Interviewer: The target is a DUF433 domain-containing protein: MRHQAVKDKAPIHPYISRKKEICDGSPIIKRTRVRVIDIAIEYDRLGYSPDQIADAHPHLGLFQIHDALSYYYEHQEELDAEIASRKKALAELRREFVPKPEEPGE

The starting nanobody, numbered sequentially along its chain, is: EVQLVESGGGLVQPGRSLTLSCAASGFTISGRIMGWYRQAPGKQRELVAAILGGLTIYADSVKGRFTISRDNAKNSIYLQMNSLRPEDTALYYCAAKKGESSRDSYWGQGTQVTVSS

Designer: All structures and binding outcomes here are computed, not measured.

Interviewer: The binder's E100, in CDR3, forms a salt bridge with target R35 but sits near the like-charged D24. Does E100→W favour binding or disfavour it?

Designer: Disfavours it, by prediction. The variant has no reliable pose, so I can only infer that losing the salt bridge outweighs any relief from repulsion.

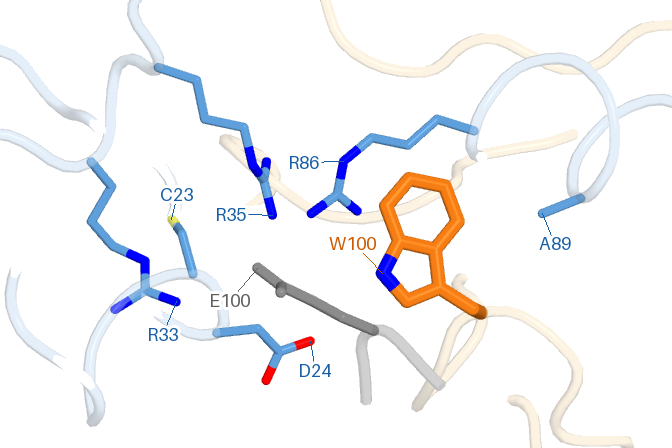
E100→W is overlaid on the earlier pose, old side chain gray and new orange, with target residues including D24, R35 and R86 in blue. Throughout, dashed lines are the polar contacts of just the one model drawn; some don't hold up in repeat predictions, and the text doesn't count them.

Interviewer: Binder T28 in CDR1 grazes target R33, I57 in CDR2 rests on target L90, and E100 pairs with target R35. Is combining T28→D, I57→W and E100→F an improvement or a regression?

Designer: A large predicted regression, with no dependable pose. Losing the acid at 100 may contribute, but the replacements' effects cannot be separated.

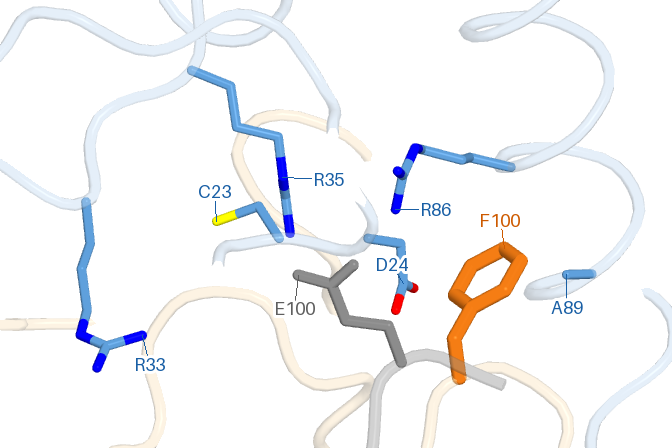
E100→F is shown with target D24, R35 and R86.

Interviewer: Rate E100→S, which swaps that salt-bridging acid for a small polar residue, as positive, negative or null for affinity.

Designer: Negative, the prediction says, and the pose is again uncertain. Small and bulky substitutes both lose, suggesting that the charge matters. The starting design remains the running best.

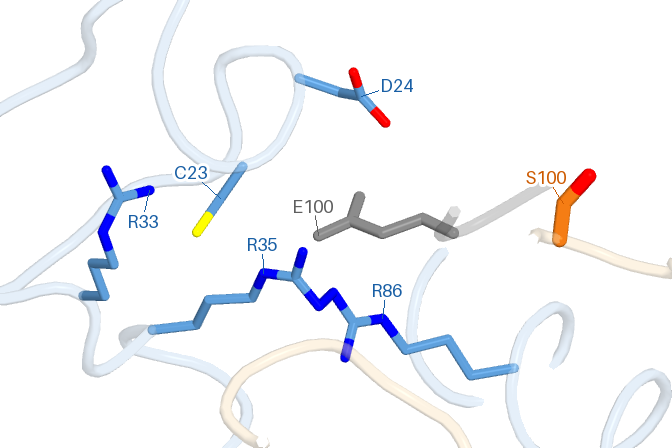
E100→S is shown with target D24, R35 and R86.

Interviewer: Binder S30, in CDR1, only brushes target R33 and V34. Which way does S30→V move binding?

Designer: Upward: predicted binding improves, making this the running best. Valine packs against both residues, and binder V30 and G31 each gain a backbone hydrogen bond to target R33. Its compact, branched side chain probably settles the loop against the target.

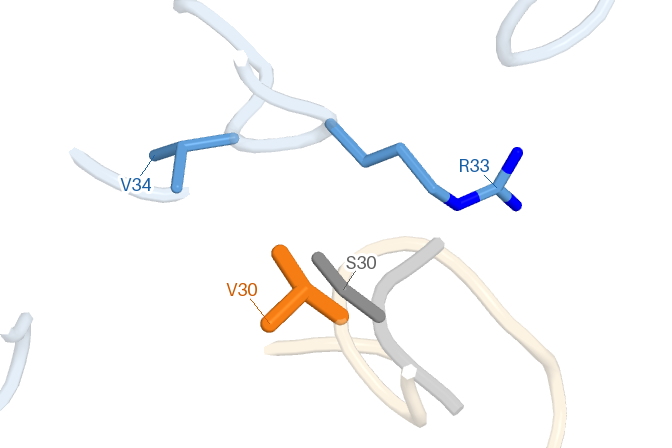
S30→V is shown with target R33 and V34.

Interviewer: Binder A50, in CDR2, lies against target L90. Does A50→P favour binding?

Designer: It strongly disfavours it in the model, and no convincing pose emerges. Proline restricts the backbone and lacks an amide hydrogen, so it may distort the strand facing that helix.

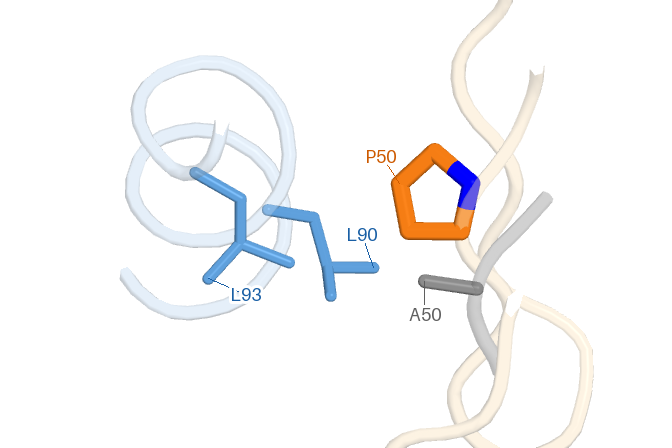
A50→P is shown with target L90 and L93.

Interviewer: Binder L52, also in CDR2, packs against target R35, R86 and L90. Is L52→D an improvement or a regression?

Designer: A predicted improvement, and it carries forward. Aspartate forms salt bridges with both arginines and still touches L90, although binder I33 loses its contact there. An acid presumably suits two positive neighbours better than leucine does.

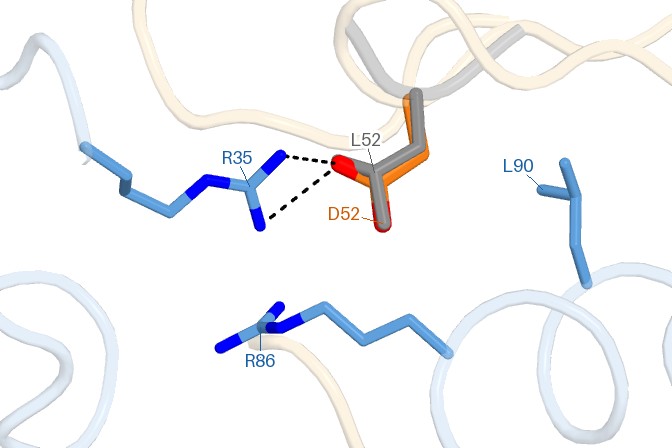
L52→D is shown with target R35, R86 and L90.

Interviewer: Binder L55, in CDR2, nestles against the target's helical residues I41, R86 and K87. How do you rate L55→W for affinity?

Designer: Strongly negative, as computed. Tryptophan keeps those contacts and adds target I83, but binder G31 loses its hydrogen bond to target R33. The large ring may shift the binder out of position.

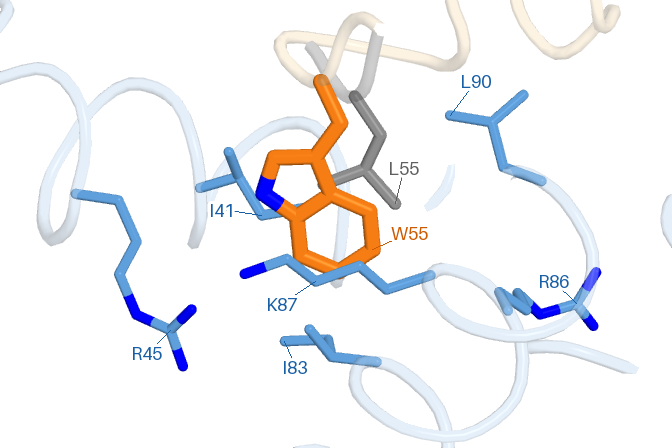
L55→W is shown with target I41, I83, R86 and K87.

Interviewer: Binder D104, in CDR3, has no lasting target contact. Which direction does binding take with D104→E?

Designer: No real change is predicted, so the running best stands. Glutamate finds no steady partner either, which probably explains why its extra length hardly matters.

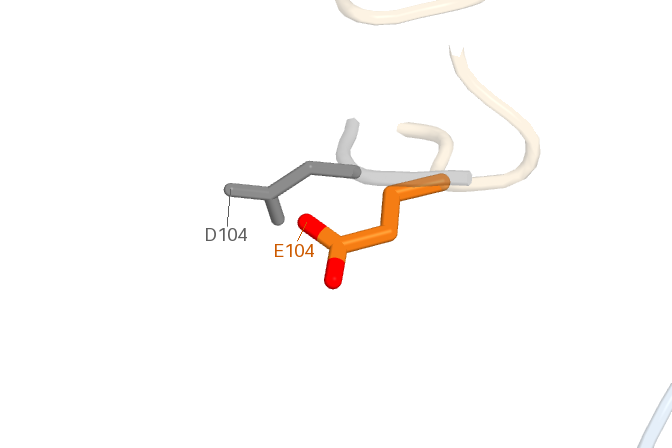
D104→E is shown with no target residue close enough to draw.

Interviewer: Its neighbour S105 also lacks a stable contact. Does S105→F favour binding or disfavour it?

Designer: Neither, it seems from the prediction, and it is not kept. The ring just skims target L93, probably burying too little surface to help.

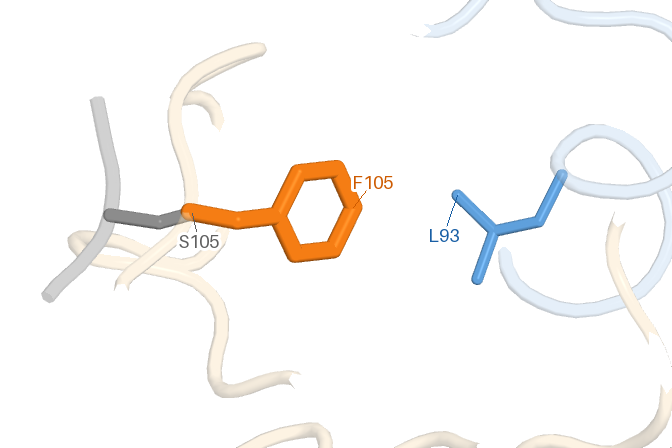
S105→F is shown with target L93.

Interviewer: Binder V30 packs against target R33 and V34, with a backbone hydrogen bond to R33. Is V30→K an improvement or a regression?

Designer: A large predicted regression. Lysine still touches R33, but the V34 contact and the backbone bonds from binder positions 30 and 31 disappear, and binder A73 leaves target P58. A long, positive side chain beside an arginine may dislodge the loop.

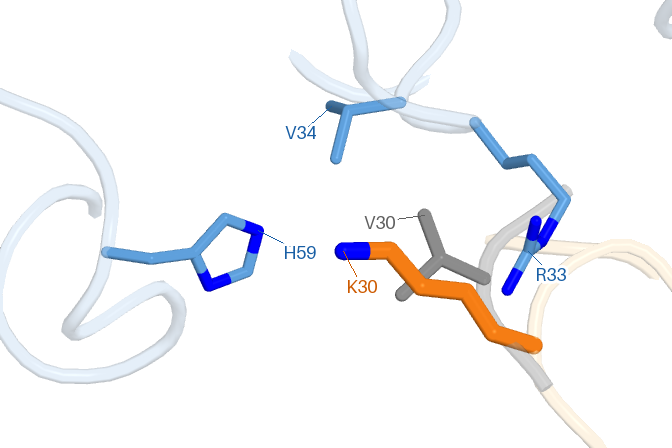
V30→K is shown with target R33, V34 and H59.

Interviewer: Binder Y58, in CDR2, makes a backbone hydrogen bond to target R94, while CDR3's G99 and S105 have no steady partners. Rate Y58→D, G99→D and S105→F together.

Designer: Positive for predicted affinity, and all three join the running best. D58 keeps the backbone bond, D99 makes no lasting contact, and F105 grazes target L93 and E96. These contacts don't explain the gain. Since S105→F alone looks neutral, added negative charge facing an arginine-rich site may help, but no single replacement can take credit.

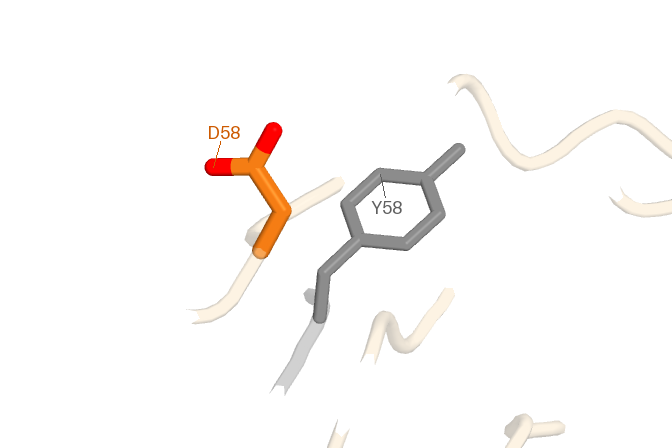
Y58→D is shown with no target residue close enough to draw.

Interviewer: Binder E100 now touches target C23, sits near D24 and forms a salt bridge with R86. Which way does E100→R move binding?

Designer: Downward: modelled binding deteriorates. Arginine lies against target D24 and R86, but the salt bridge becomes a meeting of like charges. That again suggests this position needs an acid.

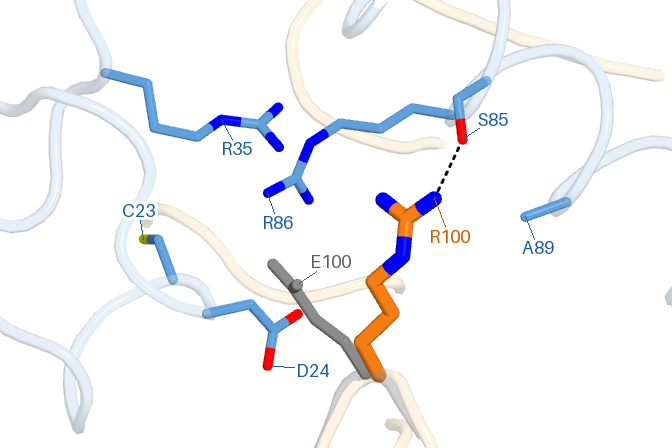
E100→R is shown with target C23, D24, R35 and R86.

Interviewer: Binder V30 holds target R33 and V34, binder R32 in CDR1 sits near that same positive R33, and binder D58 bonds to target R94. Do V30→Y, R32→N and D58→S together favour binding?

Designer: They heavily disfavour it, by prediction. Y30 keeps the packing and hydrogen-bonds to target D38 and the R33 backbone, N32 has no stable contact, and S58 retains its bond. However, binder G31, E100 and W107 lose contacts with target R33, C23 and P101, respectively. Tyrosine's bulk may displace the binder, though its role isn't isolated.

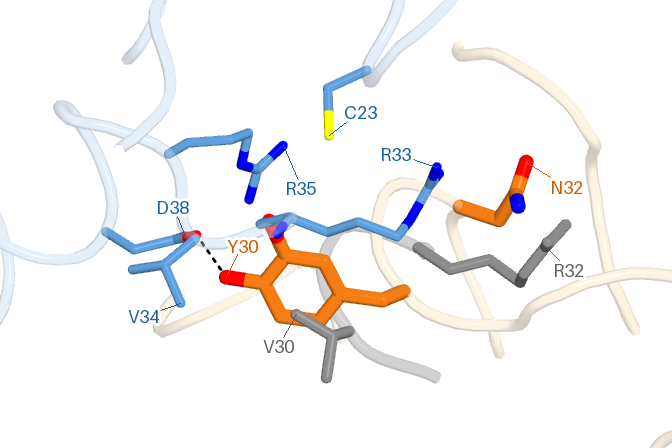
V30→Y and R32→N are shown with target R33, V34 and D38.

Interviewer: Take binder V30 alone, against target R33 and V34. Is V30→M an improvement or a regression?

Designer: A predicted regression. Methionine preserves the packing and backbone bond, while binder R32 moves away from target R33 and binder W107 loses target V98. A flexible chain may brace the loop less well than valine.

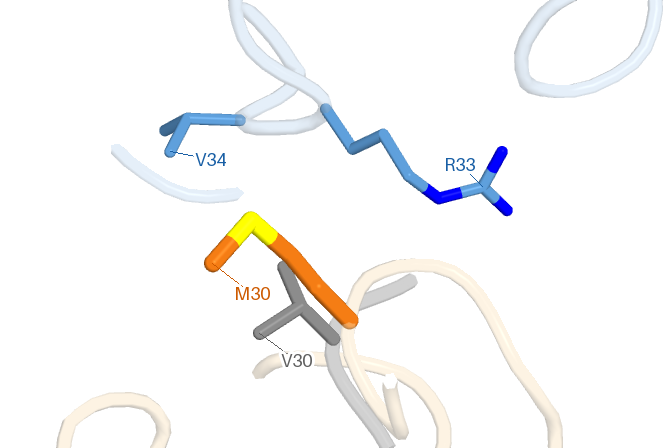
V30→M is shown with target R33 and V34.

Interviewer: Binder I51, in CDR2, lightly touches target L90, D58 bonds to target R94, and F105 skims target L93 and E96. Rate I51→N, D58→T and F105→L together.

Designer: Strongly negative for computed affinity. N51 and T58 keep those contacts, L105 has no steady partner, and binder A50 comes off target L90. Position 51 usually points into a nanobody's core, so a polar residue might unsettle CDR2, but any of the three could contribute.

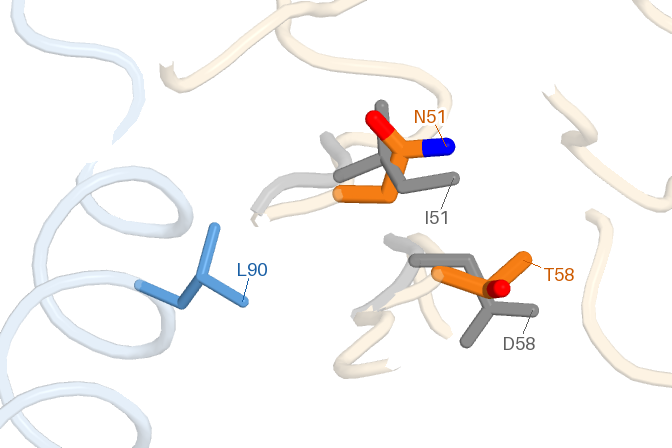
D58→T and I51→N are shown with target L90.

Interviewer: Binder I57 lies across target L90, A91 and R94, with V30 against target R33 and V34, and D58 bonded to target R94. Where does binding go with V30→I, I57→L and D58→Y?

Designer: Downward, in the model. All three keep their contacts, and binder D60 gains a salt bridge with target R94, while binder A50 loses target L90. Altered shape or the lost charge at 58 might be responsible; the contacts don't settle it.

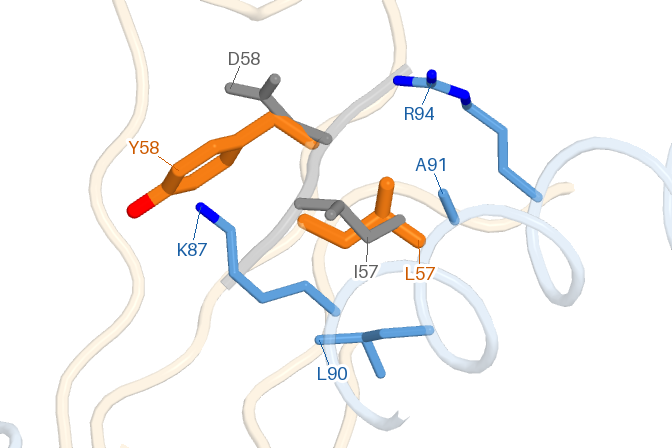
I57→L and D58→Y are shown with target K87, L90, A91 and R94.

Interviewer: Binder R32 sits near the like-charged target R33. Does R32→K favour binding or disfavour it?

Designer: It is expected to disfavour it. The like charges stay close, binder G31 loses its bond to target R33, and binder W107 loses target P101. Arginine's shape may support the loop in a way lysine's cannot.

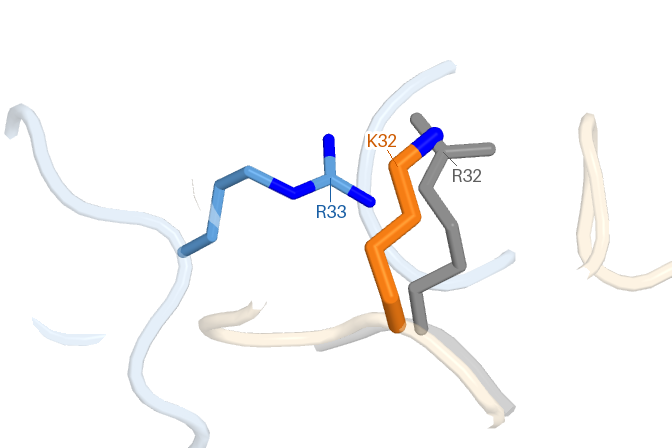
R32→K is shown with target R33.

Interviewer: Back at binder V30, beside target R33 and V34, is V30→Q an improvement or a regression?

Designer: A regression in predicted binding. Glutamine keeps the packing and backbone bond, and binder E100 gains contact with target D24. The contacts offer no clear cause, though a compact, nonpolar residue again seems preferable.

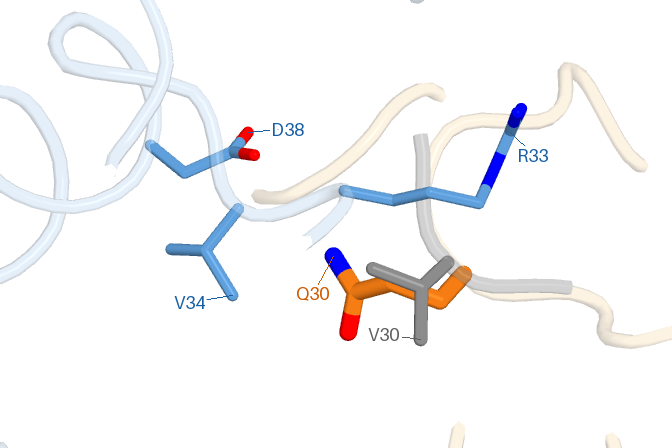
V30→Q is shown with target R33, V34 and D38.

Interviewer: Which design is best overall?

Designer: The one carrying S30→V, L52→D, Y58→D, G99→D and S105→F, predicted to bind far better than the start, with a confidently modelled interface: EVQLVESGGGLVQPGRSLTLSCAASGFTIVGRIMGWYRQAPGKQRELVAAIDGGLTIDADSVKGRFTISRDNAKNSIYLQMNSLRPEDTALYYCAAKKDESSRDFYWGQGTQVTVSS

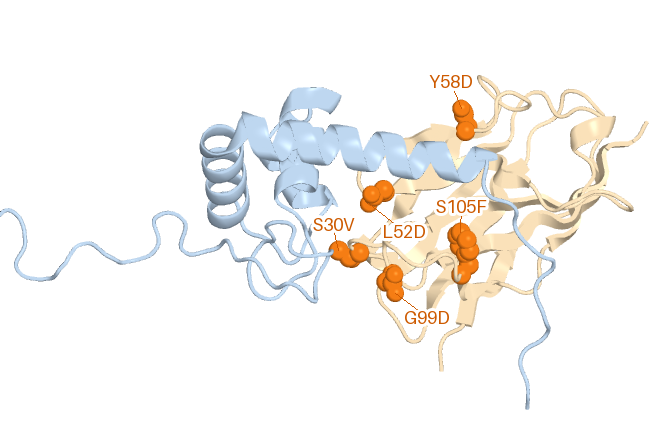
The final complex shows the target in pale blue and the binder in pale orange, with side chains that differ from the start as orange spheres.

Interviewer: What does this target want from a binder?

Designer: The predictions favour acids at binder positions 52 and 100, facing target R35 and R86, and a compact valine at 30, where the CDR1 backbone bonds to target R33. Acids at 58 and 99 have support only in combination with F105.

The best model also covers the target's helices with modest nonpolar side chains: binder L55 against target I41 and I83, and binder A50 and I57 against target L90. The framework extends that surface, with L47 on target L93 and R94, and W107 on target V98 and P101.

The predictions argue against removing the acid at 100, proline at 50, tryptophan at 55, lysine at 32, and long or positive side chains at 30. Extra contacts seem a poor trade when CDR1 gives up a backbone hydrogen bond.